The binder covers a patch on a HicB family protein from Brachyspira where an exposed strand and the loop leading into it lie beside a helix. The middle of the patch offers hydrophobic side chains and accessible backbone, while the end of the helix is strongly acidic.

Target sequence: MNGKVYAYVSDIVKSKSGYNILFYDFPGCVSAGKTLEETIKNGKMALQMHIEGMIEDKEKIPKPSSLEKIIKEDKDIKPEIRILIELEKLLPIKKH

The starting design is a 64-residue minibinder with three helices: MPRRYIPTPRHRAYRRFQREMMERIPAEFLRLKLRQIERYPPEKRSIMAQITEELLEEIIARKA

This is the structural model for those sequences.
Amino acid sequence: MNGKVYAYVSDIVKSKSGYNILFYDFPGCVSAGKTLEETIKNGKMALQMHIEGMIEDKEKIPKPSSLEKIIKEDKDIKPEIRILIELEKLLPIKKH
Amino acid sequence: MPRRYIPTPRHRAYRRFQREMMERIPAEFLRLKLRQIERYPPEKRSIMAQITEELLEEIIARKA
Repeated sequence: MNGKVYAYVSDIVKSKSGYNILFYDFPGCVSAGKTLEETIKNGKMALQMHIEGMIEDKEKIPKPSSLEKIIKEDKDIKPEIRILIELEKLLPIKKH
Repeated sequence: MPRRYIPTPRHRAYRRFQREMMERIPAEFLRLKLRQIERYPPEKRSIMAQITEELLEEIIARKA
């Protein structure tokens, strides 16, 4: 078995022209779309690229924060929706 | 102090993707995101977060 399931909380904020998505555990990982579906799709892509870049840069990937922690600590974002984004294939497959 | 880095193809691809996405985001949300990044010490920011910070500053200035 070669996959670890990594699930990170995303915050989705509605705007006049669509939606914005951001990730508490990855400052700077943001995206947008005209629809919720497009926003989630773009957000997954942004997160994937962000994490792959961190791996290439030999940086530690943060452990997913709990929803309870995020709600308590990040009060400036008032998301319309919070969802978990799973990224099953981010880690090296070679387990033995 | 911002981290120095040598841009890789992956860094350049991420910058291009994020620039396109940020053009769709109203300036007031971009400023909120920039303030959130600035809460973290520079040494805690990934190179990818630093790329996004650089873009935010550039794009916010242009949209102003």

All structures and binding effects here come from computation rather than measurement, so they may be mistaken. Each mutant is compared with the parent sequence, meaning the best design up to that point. Swapped positions always belong to the binder.

The first mutant combines R to A at position 10 with M to F at position 48. R10, in the first helix, forms salt bridges with target E52 and E56, and M48, in the third, rests against target H50 and G53. The pair is predicted to render the binder far less potent at binding the target. F48 keeps the same partners, but A10 hardly reaches target E56, and binder T8 lets go of that residue too. A weaker hold on the acidic helix is a plausible cause, though the rigid phenyl ring may also fit poorly.

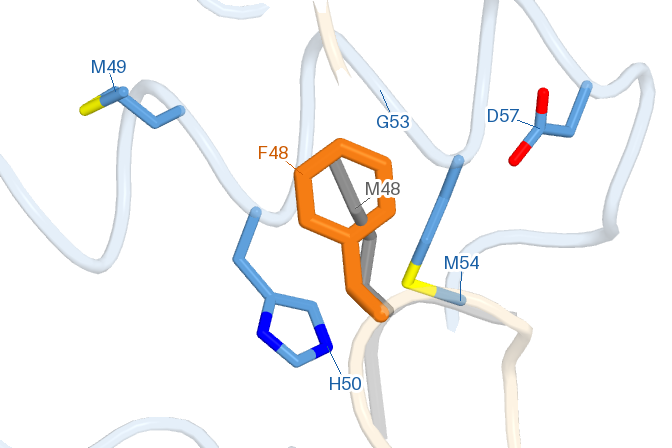
M to F at position 48 beside target H50, G53 and M54, with the old side chain gray, the new one orange and target residues blue. Throughout, dashed lines are the polar contacts of just the one model drawn; the description keeps to bonds found in a majority of the models.

Next come R to Y at position 3 and T to Q at position 52. R3, near the N-terminus, pairs with target E59, while T52, in the third helix, hydrogen bonds to the backbone of target G28. Set against the parent sequence, this variant's predicted binding is worse. Q52 preserves the backbone bond, but Y3 finds no lasting partner, so the missing salt bridge may be the cost.

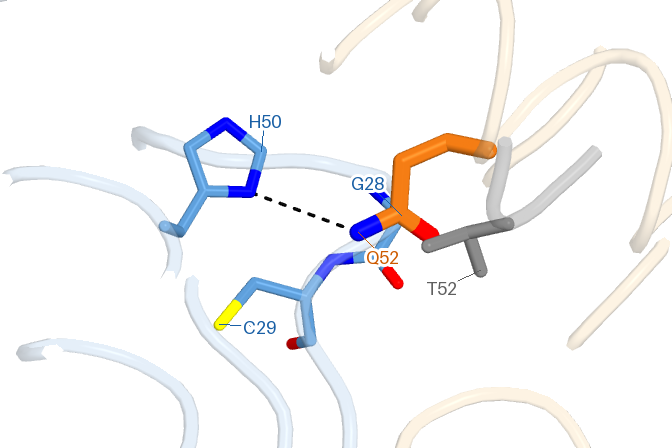
T to Q at position 52, with target G28, C29 and H50.

Now take Q to R at position 36 with T to L at position 52. Q36, in the second helix, only grazes target D74 and I77, and T52 has its bond to target G28. Introduced into the parent sequence, these swaps produce a predicted gain in binding. R36 forms a salt bridge with target D74, and L52 trades the hydrogen bond for packing against target G28 and C29. Either the charge pairing or the added nonpolar contact could be responsible. Both swaps are carried forward.

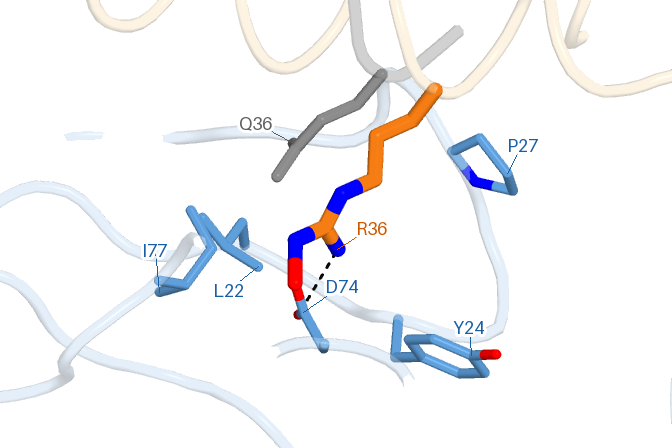
Q to R at position 36, near target P27, D74 and I77.

Another mutant has R to L at position 10 and I to V at position 47. R10 bridges to target E52 and E56, while I47, in the third helix, leans on target D57. The swaps leave it an equally good binder in the prediction, and the parent sequence stays. L10 lies along target E52, G53 and E56, and V47 keeps the isoleucine's contacts. This suggests that packing at position 10 can stand in for charge, something alanine is too short to offer.

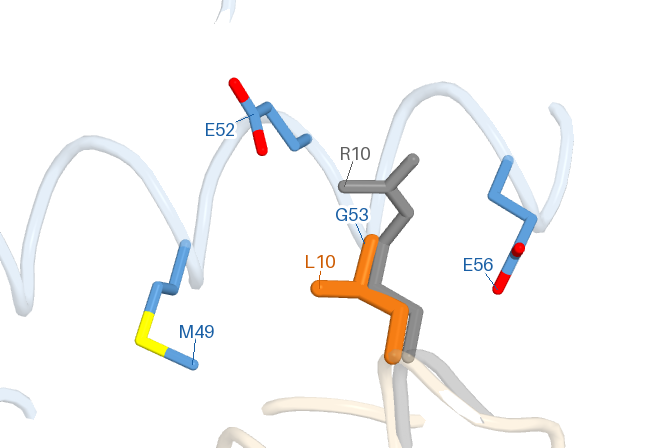
R to L at position 10, alongside target E52, G53 and E56.

M to T at position 21 is paired with M to L at position 48. M21, in the first helix, touches target S31 and N42, and M48 spans target H50, G53 and M54. As modelled, the change renders the binder much less potent at binding. T21 contacts target S31 and A32 but not N42, and L48 misses target M54. Shorter, branched side chains probably cannot match methionine's reach, though the blame cannot be divided between them.

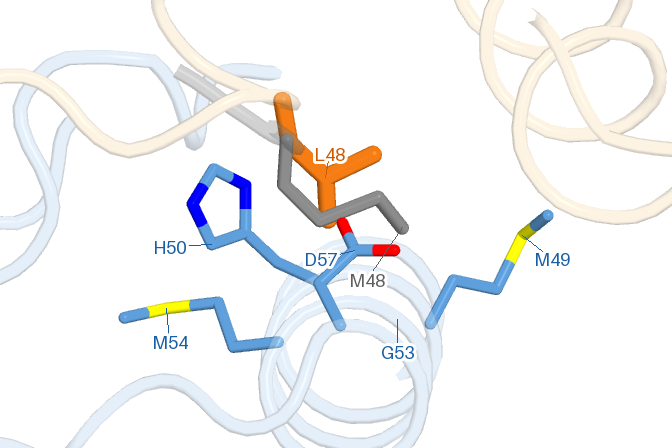
M to L at position 48, with target H50, G53 and M54.

Consider M to R at position 21 with F to Y at position 29. M21 sits on target S31 and N42, and F29, in the second helix, on target V13 and L22. Computed binding is judged far worse than that of the parent sequence. R21 hydrogen bonds to target N42, and Y29 shifts to target S15 and K16, bonding to the latter's backbone. The new polar contacts apparently fail to repay the packing they displace.

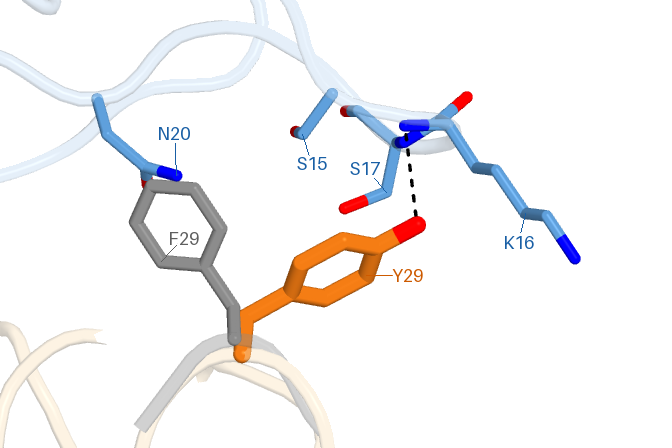
F to Y at position 29 near target S15 and K16, with the old binder overlaid on the new pose.

The next swaps are F to I at position 17 and I to N at position 25. F17, in the first helix, covers target M45, A46 and M49, while I25, in the following loop, lies on target N20 and V30 through A32. Together they produce a large loss in predicted binding. The mutant cannot be placed reliably on the target, so no contacts explain this, although weakening two hydrophobic contacts at once is a reasonable guess.

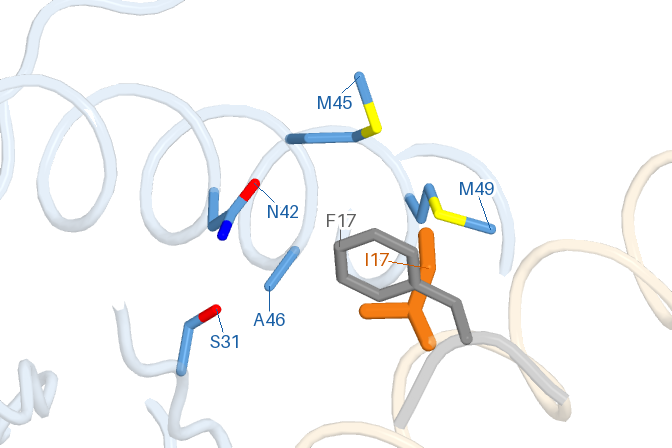
F to I at position 17, superimposed on the parent's pose near target M45, A46 and M49.

Y to L at position 14 comes with I to T at position 37. Y14, in the first helix, contacts target A46, M49 and H50 and hydrogen bonds to the histidine. I37, in the second, covers target P27 and G28. The swaps are expected to leave a weaker binder. L14 retains only target M49, and T37 only target P27, so the smaller footprint and the lost hydrogen bond are likely reasons.

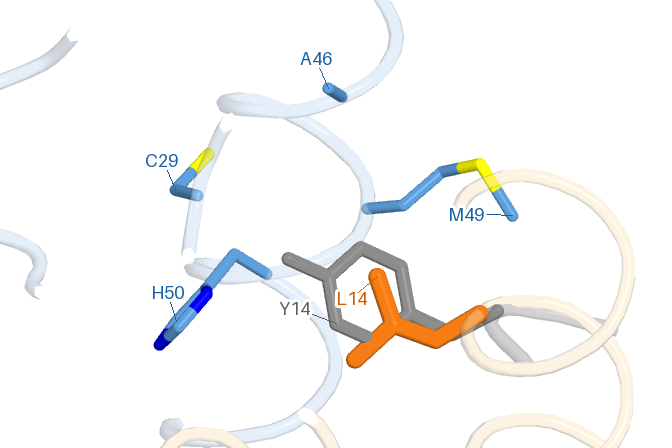
Y to L at position 14, facing target A46, M49 and H50.

Then there is R to L at position 24 with L to F at position 52. R24, at the end of the first helix, touches target A32 and pairs with target E38, while L52 sits on target G28 and C29. This renders the binder less potent in predicted binding. L24 keeps the packing without the salt bridge, F52 meets target G28 and V30, and binder M48 slips off target M54. Lost charge or added bulk could each account for it.

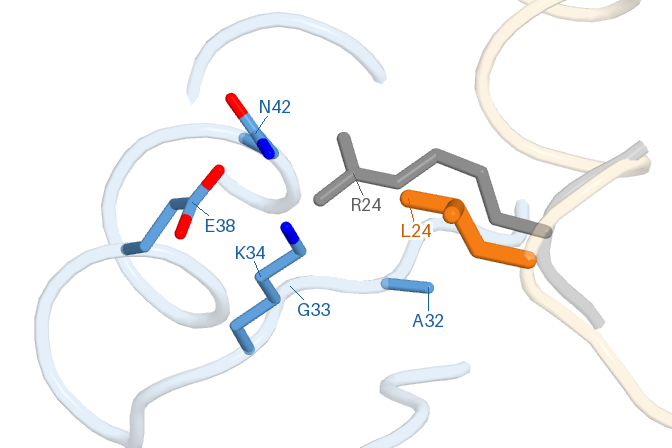
R to L at position 24, with target A32 and E38.

The following mutant carries A to L at position 27 and R to Q at position 36, both in the second helix. A27 has no persistent target contact, and R36 has its salt bridge to target D74. Compared with the parent sequence, its modelled binding is better. L27 still makes no regular contact, Q36 settles against target P27, and binder L32 picks up target I77, while some packing elsewhere is lost. The contacts do not clearly explain the gain, but the salt bridge looks dispensable. Both swaps are kept, with L52 still in place.

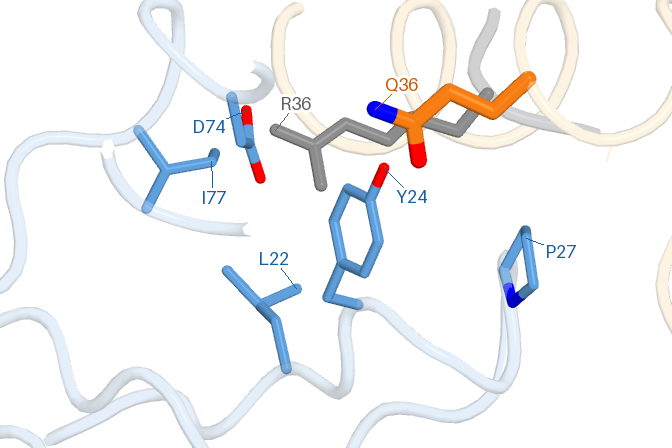
R to Q at position 36, among target P27, D74 and I77.

M to E at position 21 is tried with F to L at position 29. Here M21 rests on target V30, S31 and N42, and F29 on target V13 and I77. In the parent sequence, the pair produces a computed gain in binding. E21 still lies against target V30 and S31 and adds hydrogen bonds to S31 and the backbone of target A32, whereas L29 only brushes the surface. Binder R24 also gains a bond to that backbone. Glutamate seems to suit the strand's exposed polar groups, though its effect is not isolated. This mutant becomes the parent sequence.

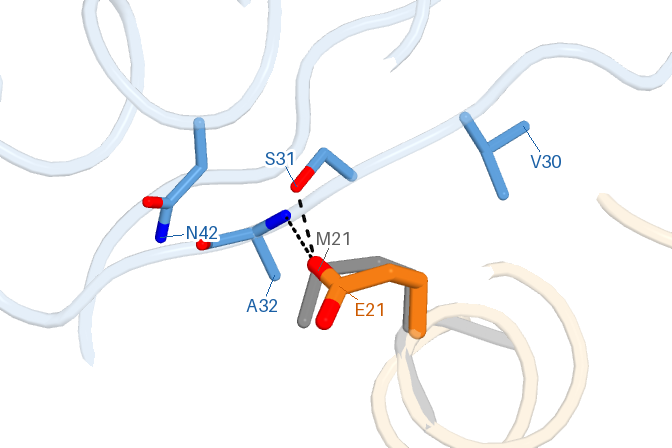
M to E at position 21, against target V30, S31 and A32.

Next are S to T at position 46 and L to K at position 56. S46, in the loop before the third helix, touches target E59, and L56, within that helix, scarcely meets target G28. The prediction is that these leave a far weaker binder. No dependable bound arrangement emerges, so the cause is unclear. One possibility is that lysine disturbs the packing between the binder's own helices.

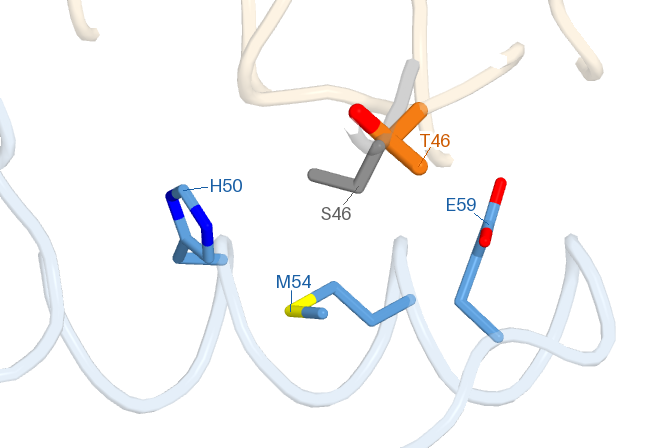
S to T at position 46, placed on the parent's pose by target H50, M54 and E59.

E to I at position 21 goes with I to H at position 47. E21 hydrogen bonds to target S31 and A32, and I47 leans on target D57. The combination is predicted to render the binder far less potent at binding. H47 gains a hydrogen bond to target D57, but I21 offers only packing, and binder R24 loses target A32. That fits a role for the polar network along the strand, although histidine may carry its own penalty.

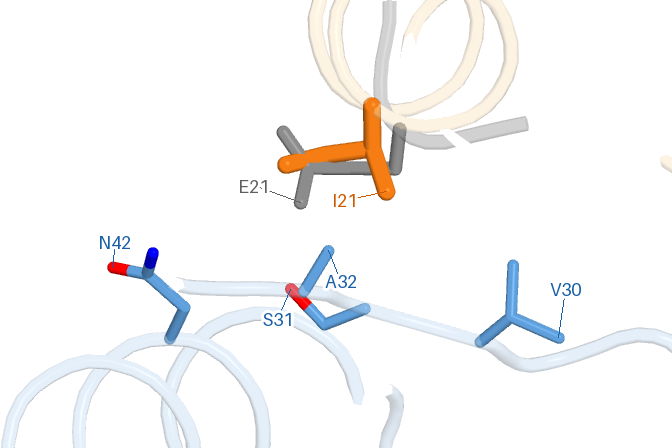
E to I at position 21, beside target V30, S31 and A32.

Now take I to L at position 25 and Q to Y at position 36. I25 contacts target N20 and V30, while Q36 touches target P27 and hydrogen bonds to target D74. The variant's predicted binding is judged far worse than the parent's. L25 keeps the same partners, and Y36 holds target D74 but leaves P27. Binder T8 also loses its bond to target E56. These modest changes do not explain so large a drop.

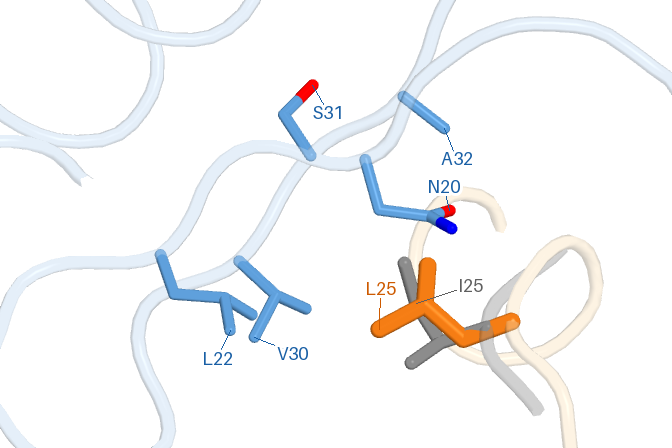
I to L at position 25, with target N20, L22 and V30.

Another mutant changes neighbours, I to W at position 47 and M to R at position 48. I47 lies on target D57, and M48 on target H50, G53 and M54. These swaps produce a large loss in modelled binding. With no trustworthy complex to inspect, one can only suspect that a bulky ring and a charged group fit badly this close to the target helix.

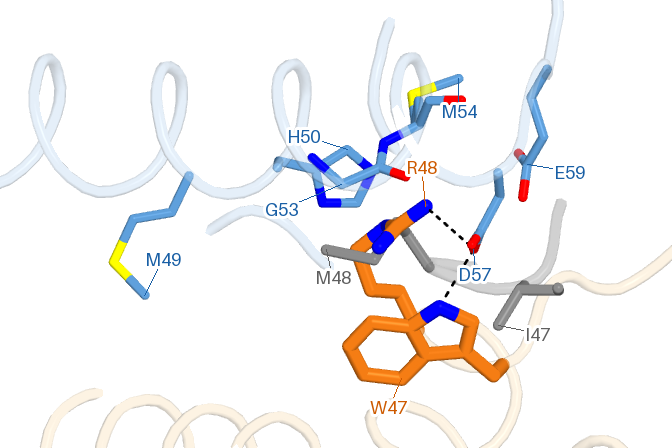
I to W at position 47 and M to R at position 48, overlaid on the parent's pose near target H50, M54 and D57.

F to V at position 17 accompanies Q to L at position 18. F17 covers target M45, A46 and M49, and Q18 touches target V30 and bonds to its backbone. The result is expected to be about as good a binder, and it is not adopted. V17 reaches only target M49, but L18 nestles against target C29 and V30, and binder M22, L29 and K33 each find a new contact. Added packing may offset what the ring and the hydrogen bond supplied.

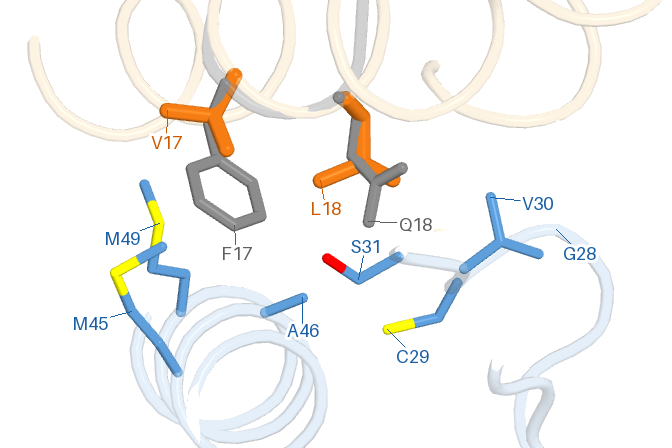
F to V at position 17 and Q to L at position 18, with target C29, V30 and M49.

Q to Y at position 18 is combined with R to L at position 24. Q18 and R24 hydrogen bond to the target backbone at V30 and A32, respectively. By computation, this renders the binder much less potent at binding. Y18 presses on target V30 and A46, L24 makes only glancing contact, and both backbone bonds disappear. Binder R3 and T8 also lose their acidic partners, hinting that the whole binder sits differently.

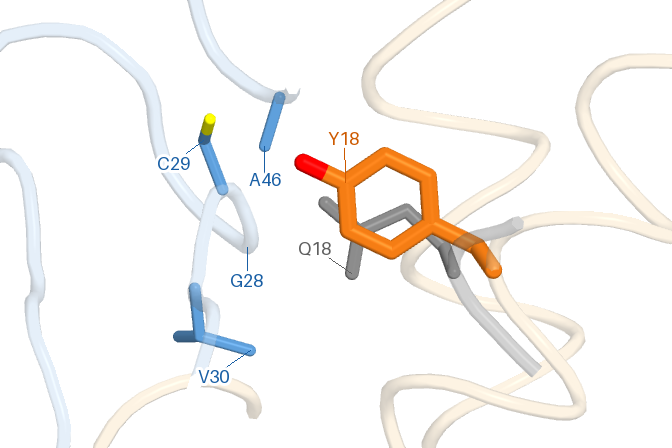
Q to Y at position 18, near target V30 and A46.

Consider also P to L at position 26 with I to R at position 47. P26, in the loop before the second helix, just skims target N20, and I47 rests on target D57. Against the parent sequence, predicted binding comes out far worse. No reliable placement is found, so contacts give no answer. Removing proline may loosen the loop, or arginine may fit poorly despite the acids nearby.

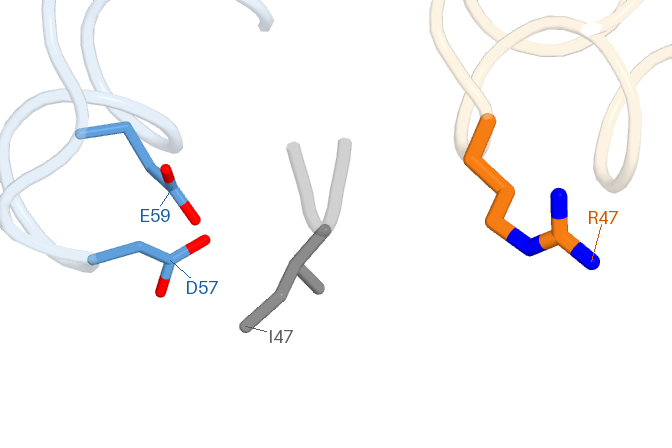
I to R at position 47, superimposed on the parent's pose beside target D57 and E59.

The best design overall differs from the start by M to E at position 21, A to L at position 27, F to L at position 29 and T to L at position 52. It is predicted to bind far better than the start, with a confidently modelled interface.

Its sequence: MPRRYIPTPRHRAYRRFQREEMERIPLELLRLKLRQIERYPPEKRSIMAQILEELLEEIIARKA

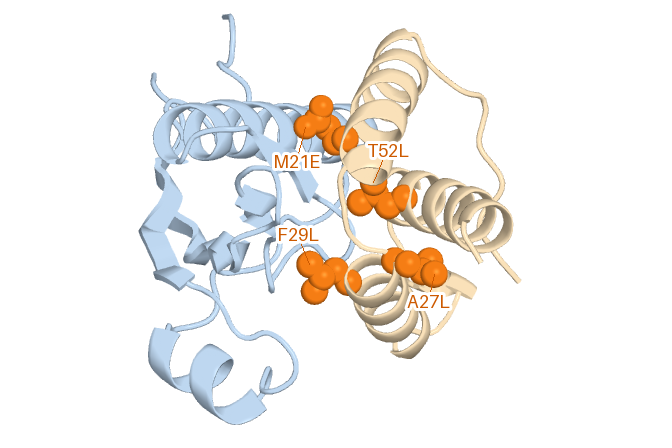
The whole final complex, with the target pale blue, the binder pale orange and side chains that differ from the start as orange spheres.

Since every swap comes with a partner, preferences at single positions are inferences. Along the target's strand and loop, the predictions favor glutamate at binder position 21 and arginine at 24 for hydrogen bonding, isoleucine at 25, and leucine at 52 over target G28 and C29. Against the target helix they favor tyrosine at 14, flexible methionine at 48, and isoleucine or valine at 47, with binder R3, T8 and H11 meeting the acidic end. There is some latitude: position 10 accepts arginine or leucine, glutamine serves at 36, and a smaller residue at 17 is tolerated alongside leucine at 18.

The predictions disfavor mutants that put large or charged residues at 47, replace the methionine at 48, cut position 10 down to alanine, or strip the hydrogen bonding groups from 21 or 24. Overall, they favor well-fitted nonpolar side chains in the middle of the patch, flanked by polar ones that reach the target's exposed backbone and acids.